# Shaping a minibinder against a VapC ribonuclease

The target is a VapC toxin family PIN domain ribonuclease from Bacteroidota.

Target sequence: MNGNSYLLDTNTILYVLQGNRQIAEMINEKDLFVSFITELELLGYKNIAENDRIKIENFLSECTIVDINPIIKANTIEIRRKYGVKLPDAIVAGTALFLEIPLITADKGFNKMEEIRLILAEIQ

Starting minibinder: QFPFSSSSLFSPSQRRALRILRSWYGELIEEALREGDEEEARELAEEYREVSRAIREADEEARRAQ

Every structure and outcome here is a computed prediction, and none rests on a binding measurement.

## Polar contacts along the binder

Problem: How does Glu27Arg, in the binder's first helix, compare with the starting design?

Solution: The variant underperforms in silico. Glu27 forms a salt bridge with target Lys73, whereas arginine puts a positive charge beside that lysine. Trading attraction for repulsion is the likely cost, and binder Ile20 also loses its packing against target Ile68.

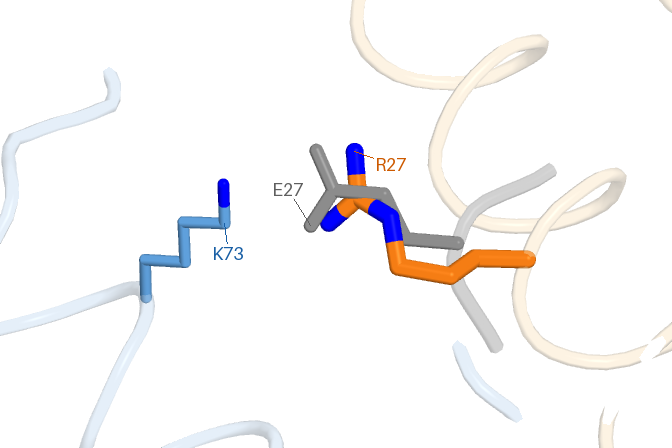
Glu27Arg near target Lys73, with the old side chain in gray, the new one in orange and target residues in blue. Throughout, dashed lines are the polar contacts of just the one model drawn; the discussion ignores those that don't recur across predictions.

Problem: What does Ala17Arg, in the same helix, do?

Solution: It performs about as well in silico as its parent, the best design so far, and is not kept. Alanine only grazes target Phe36, Leu40 and Ile68. Arginine packs against target Asp67 and pairs with its charge, while binder Glu47 pairs with target Arg80. Exposed salt bridges compete with water, which may limit their value.

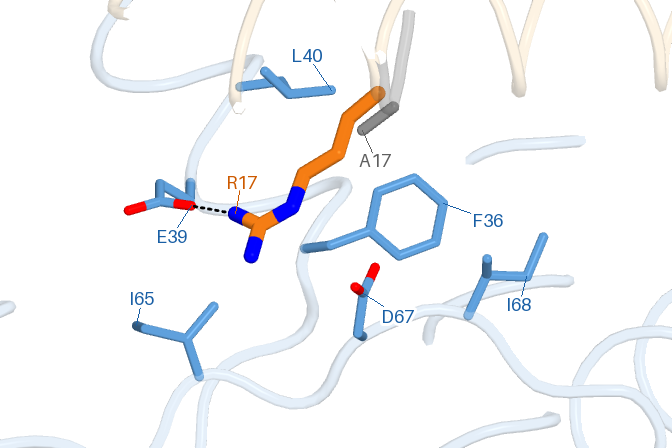
Ala17Arg with target Phe36, Glu39, Leu40, Ile65, Asp67 and Ile68.

Problem: How does Glu40Asp, in the second helix, fare?

Solution: It outperforms the parent in silico and takes its place. Both acids form a salt bridge with target Arg80, so the contacts do not explain the gain. The shorter aspartate may give up less flexibility in holding that bridge.

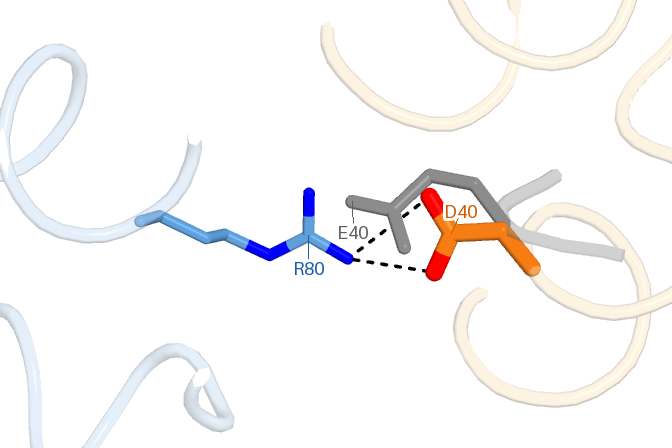
Glu40Asp with target Arg80.

Problem: What follows from Ser5Asp, in the binder's N-terminal loop?

Solution: The variant is roughly level in silico, and the parent stays. Neither serine nor aspartate holds a steady contact with the target here, so the added charge apparently has little to act on.

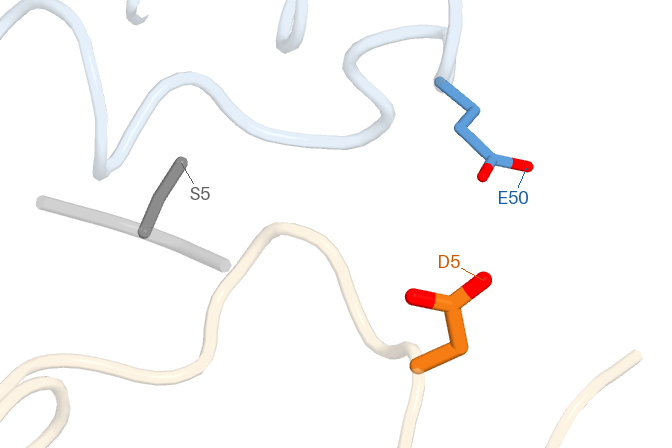
Ser5Asp near target Glu50, with the old binder overlaid on the new pose.

## The hydrophobic patch and the N-terminal loop

Problem: What happens when Pro3Ser, Leu9Pro, Trp24Ile and Asp40Glu are combined?

Solution: Together they underperform in silico. On the first helix, Trp24 covers target Ile68, Lys73, Thr76, Leu87 and Ile91, and the smaller isoleucine gives up Thr76 and Ile91. Pro9 lacks Leu9's backbone hydrogen bond to target Arg53, and binder Gln14 releases target Glu39. Ser3 merely brushes target Gly44, while Glu40 keeps the bridge to target Arg80 but undoes the earlier favorable mutation. No single change can be blamed.

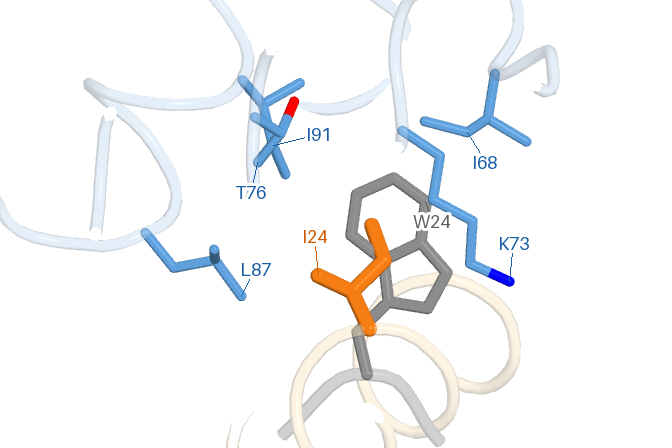
Trp24Ile with target Ile68, Lys73, Thr76, Leu87 and Ile91.

Problem: How does Ala17Val compare with the parent?

Solution: This variant outperforms it in silico and becomes the parent, carrying Val17 and Asp40. Valine packs against target Phe36 and Ile68, which alanine hardly reaches. Filling this nonpolar gap seems to outweigh two lost contacts, binder Leu21 with target Ile37 and binder Trp24 with target Leu87.

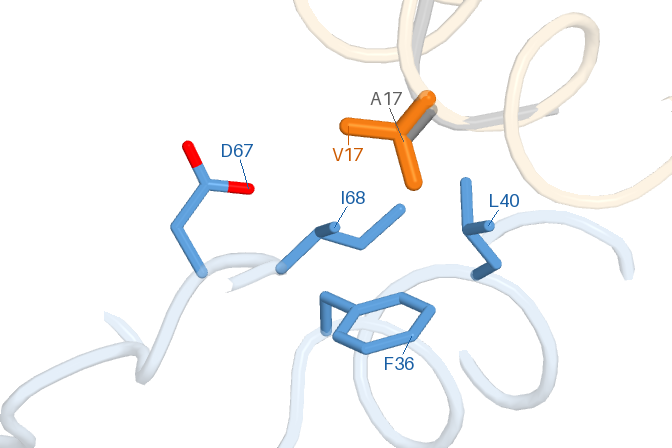
Ala17Val with target Phe36, Leu40, Asp67 and Ile68.

Problem: What is the effect of Trp24Arg?

Solution: In silico, it underperforms by a wide margin. Tryptophan lies across target Phe36, Ile68, Lys73, Thr76 and Ile91. With arginine the binder adopts a different pose, in which Arg24 packs against target Phe98 and Glu100 and forms a salt bridge with the latter. The original patch, largely nonpolar and edged by a lysine, probably cannot accommodate a positive charge.

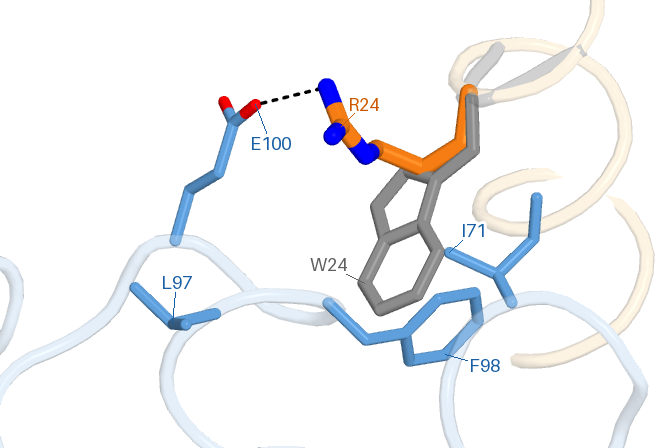
Trp24Arg near target Ile71, Leu97, Phe98 and Glu100, with the old binder overlaid on the new pose.

Problem: How do Phe4Tyr, Ser8Val, Trp24Phe and Leu28Met fare together?

Solution: They greatly underperform in silico. In the loop, Tyr4 loses phenylalanine's packing on target Leu40, and Val8, like serine, makes only glancing contacts. On the helix, Phe24 exchanges target Phe36 for Leu87, while Met28 keeps target Leu87 and adds Arg80. The hydrogen bonds from binder Leu9 to target Arg53 and binder Gln14 to target Glu39 disappear. These losses may outweigh the new packing, but the mutations' shares are unresolved.

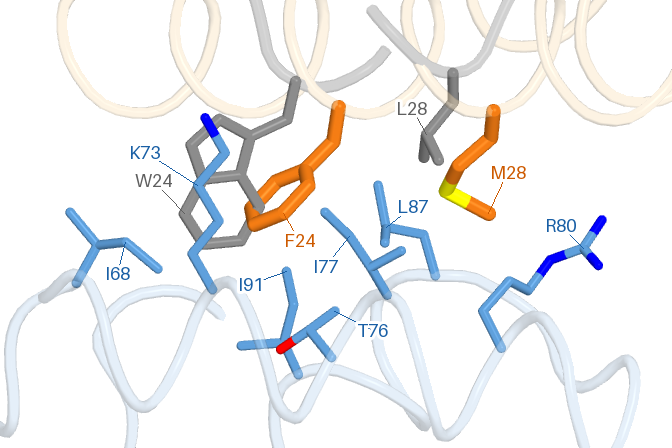
Trp24Phe and Leu28Met with target Ile68, Lys73, Thr76, Ile77, Arg80, Leu87 and Ile91.

Problem: What results from Ser5Tyr, Val17Phe, Tyr25Ile and Glu27Gln?

Solution: The parent far outperforms this variant in silico. In this parent, Ser5 makes a backbone hydrogen bond with target Gly44 and packs on Lys46, whereas tyrosine rests on target Arg53. Phe17 meets target Asp67 instead of Phe36 and Ile68, a poorer match for a nonpolar ring. Ile25 preserves the contact with target Leu87, but neutral Gln27 loses the bridge to target Lys73. Several of these changes could contribute.

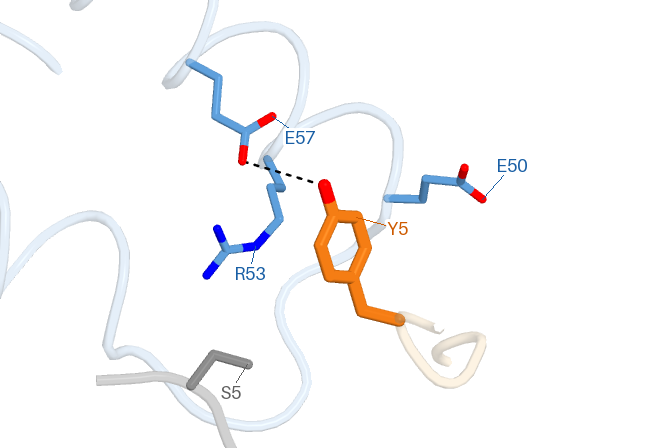
Ser5Tyr near target Glu50, Arg53 and Glu57, with the old binder overlaid on the new pose.

Problem: What does Trp24Phe do alone?

Solution: It underperforms heavily in silico. The smaller ring keeps target Ile68, Lys73 and Thr76 but trades Phe36 and Ile91 for Ile77 and Leu87. Binder Val17 also loses target Ile68, although binder Leu21 regains target Ile37. With this parent's other side chains, phenylalanine seems to cover the Phe36 and Ile68 side of the patch less well.

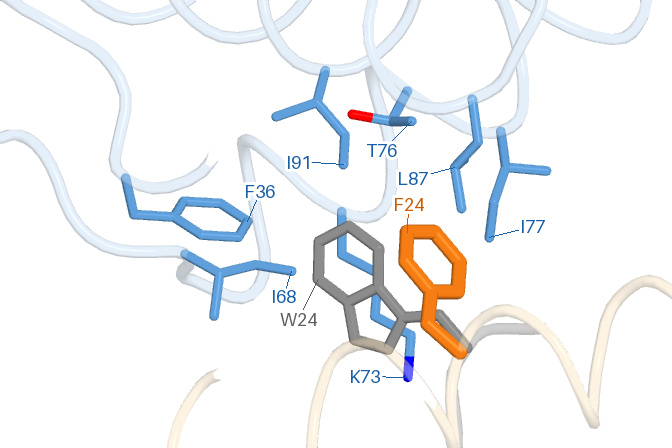
Trp24Phe with target Phe36, Ile68, Lys73, Thr76, Ile77, Leu87 and Ile91.

Problem: How does the set Phe4Leu, Phe10Tyr, Arg16Leu and Leu28Ile compare?

Solution: Here the variant strongly underperforms in silico. Leu4 loses the packing on target Leu40, and Leu16 cannot keep arginine's salt bridge with target Asp67. In the loop, Tyr10 still packs on target Leu40 and Leu43 and adds hydrogen bonds to the backbone of Leu40 and Gly44. Ile28 adds target Ile77 to Leu87. The gains evidently do not offset the losses, which include binder Leu9's bond to target Arg53.

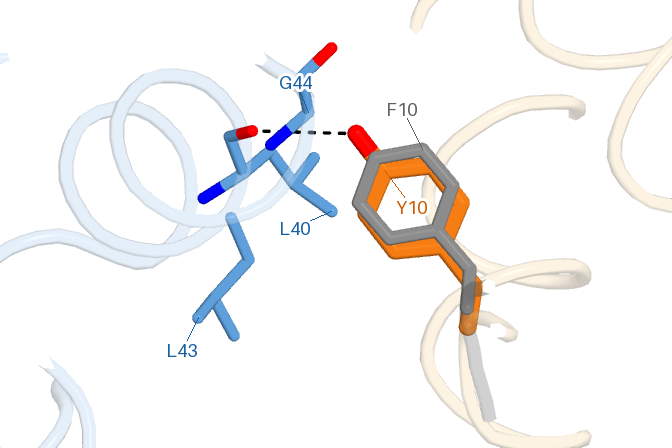
Phe10Tyr with target Leu40, Leu43 and Gly44.

Problem: What comes of Ser5Met, Gln14Asn, Glu27Tyr and Glu31Asp?

Solution: The combination markedly underperforms in silico. The pose shifts, and Met5 packs on target Tyr45 in place of serine's contacts with Gly44 and Lys46. On the first helix, the shorter Asn14 keeps target Leu40 but loses Glu39. Tyr27 replaces the bridge to target Lys73 with packing on Ile77 and a hydrogen bond to Arg81, and Asp31 preserves glutamate's bridge to target Arg81. Binder Leu9 and Phe10 also lose contacts, suggesting a broad disruption.

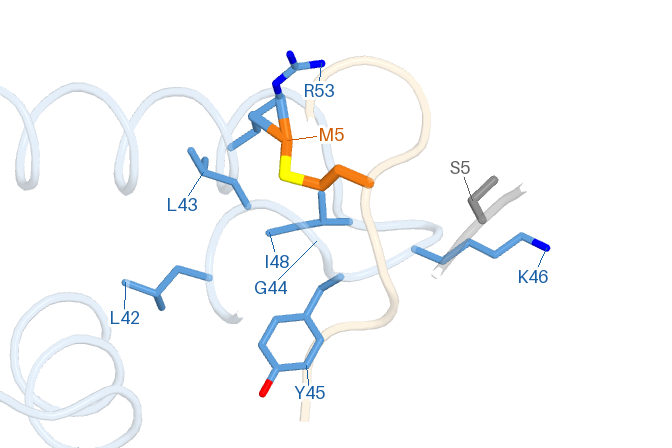
Ser5Met near target Leu43, Gly44, Tyr45, Lys46 and Arg53, with the old binder overlaid on the new pose.

## Along the first helix

Problem: How does Val17Arg fare?

Solution: The mutation underperforms in silico. Arginine keeps target Phe36 and forms salt bridges with target Glu39 and Asp67, but it gives up Ile68, and binder Trp24 loses target Phe36. The bridges apparently do not repay that packing. This fits the earlier results alongside Trp24, where arginine only matches alanine and valine improves on it.

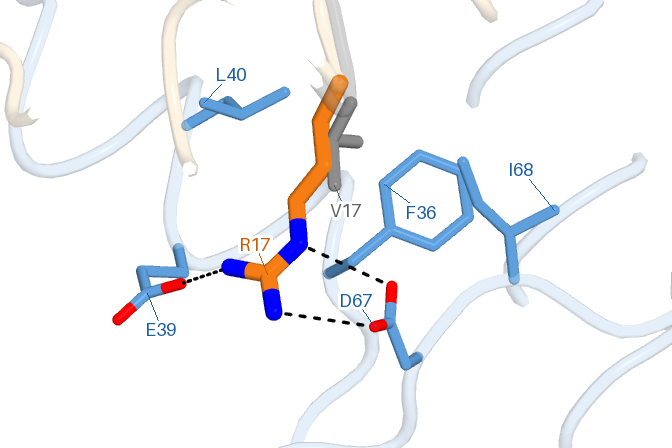
Val17Arg with target Phe36, Glu39, Leu40, Asp67 and Ile68.

Problem: What happens with Gln1Asn, Val17Arg, Trp24Phe and Glu31Met together?

Solution: This variant outperforms the parent in silico, and all four mutations are carried forward. Arg17 packs on target Phe36 and Leu40 while bridging to Glu39 and Asp67. Phe24 covers target Ile68, Lys73, Thr76, Ile77, Leu87 and Ile91. Met31 trades the bridge to target Arg81 for packing on Ile77, and Asn1 has no steady contact where glutamine had only faint ones.

Val17Arg and Trp24Phe each underperform alone, so context matters. Arginine may cover one side of the patch while phenylalanine and methionine fill the other, but no variant isolates the source of the gain.

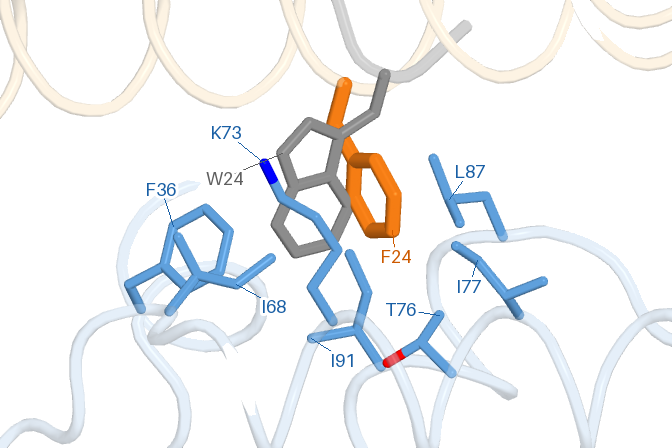
Trp24Phe with target Phe36, Ile68, Lys73, Thr76, Ile77, Leu87 and Ile91.

Problem: What does Glu27Lys do to this parent?

Solution: It underperforms sharply in silico. The salt bridge with target Lys73 disappears, and Lys27 finds no steady partner. As with Glu27Arg, a positive side chain seems ill suited to a position facing a lysine.

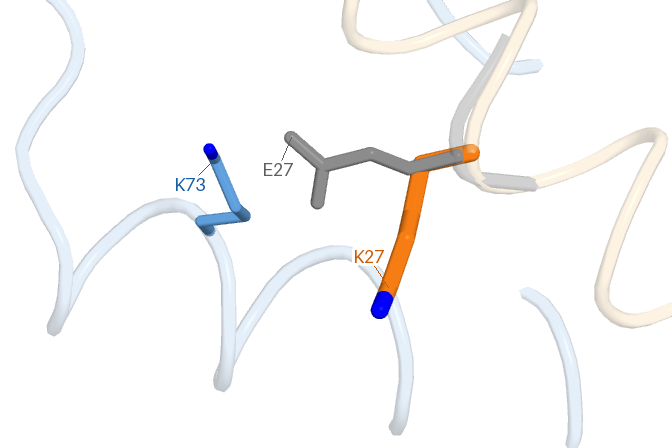
Glu27Lys near target Lys73.

## The binder's N-terminal loop

Problem: How does Phe4Tyr fare alone?

Solution: It neither outperforms nor underperforms noticeably in silico, and is not kept. Phenylalanine packs on target Leu40, while the more polar tyrosine holds no steady contact. Binder Pro3 also loses target Glu41, so both contacts appear dispensable in this parent.

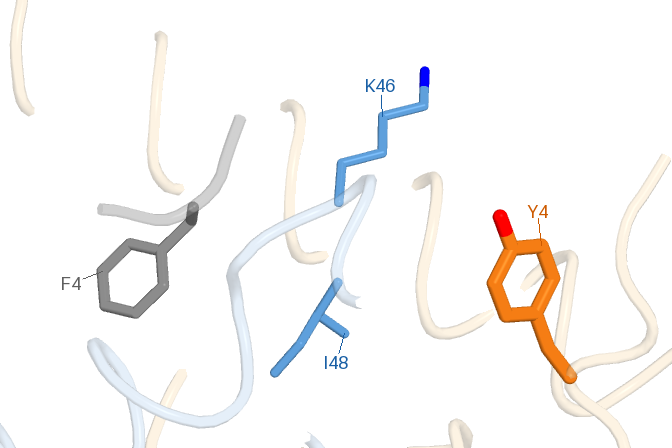
Phe4Tyr near target Lys46 and Ile48, with the old binder overlaid on the new pose.

Problem: What is the effect of Ser5Ala?

Solution: The variant about matches the parent in silico, and the parent stays. Serine only skims target Gly44 and Lys46 here, and alanine makes no lasting contact. As with Ser5Asp, there seems to be little to lose.

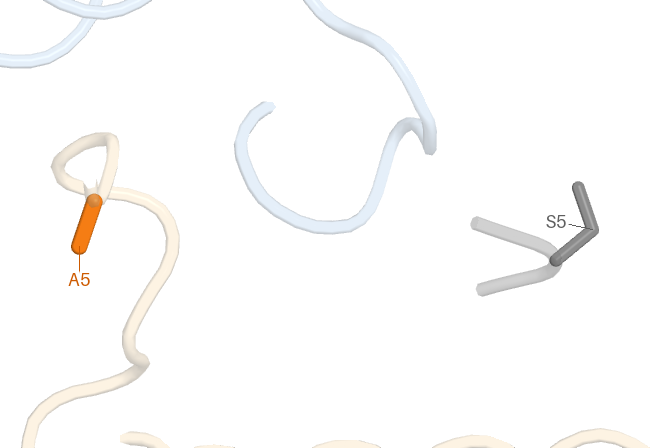
Ser5Ala, with the old binder overlaid on the new pose and no target residue close enough to draw.

## What the target wants

The best design carries Gln1Asn, Ala17Arg, Trp24Phe, Glu31Met and Glu40Asp. It far outperforms the starting design in silico, and its interface is predicted with confidence.

Final sequence: NFPFSSSSLFSPSQRRRLRILRSFYGELIEMALREGDEEDARELAEEYREVSRAIREADEEARRAQ

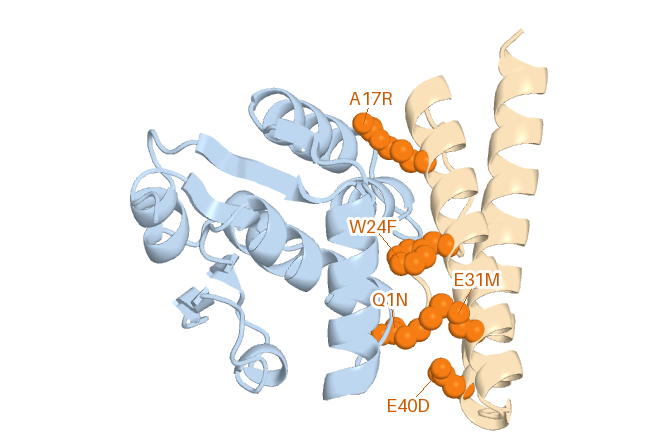
The final complex, with the target in pale blue, the binder in pale orange and side chains that differ from the start as orange spheres.

The predictions favor an aromatic ring at binder position 24, on the patch around target Ile68, Ile77, Leu87 and Ile91. Its neighbors matter: tryptophan works with Val17, while phenylalanine succeeds only in the set with Asn1, Arg17 and Met31. Position 17 does best when it packs on target Phe36, and salt bridges there are not enough alone. Binder Leu18, Leu21, Tyr25 and Leu28 extend the nonpolar face, though none is tested singly.

Around this core, the predictions favor acids facing the target's basic residues, especially Glu27 opposite Lys73 and Asp40 opposite Arg80. The hydrogen bonds from binder Gln14 to target Glu39 and from the backbone of binder Leu9 to target Arg53 also look worth keeping, although their loss is seen only in combined variants. Loop positions 4 and 5 tolerate the single mutations tried. The changes to avoid are a positive charge at 24 or 27, and shrinking Trp24 without adjusting the side chains around it.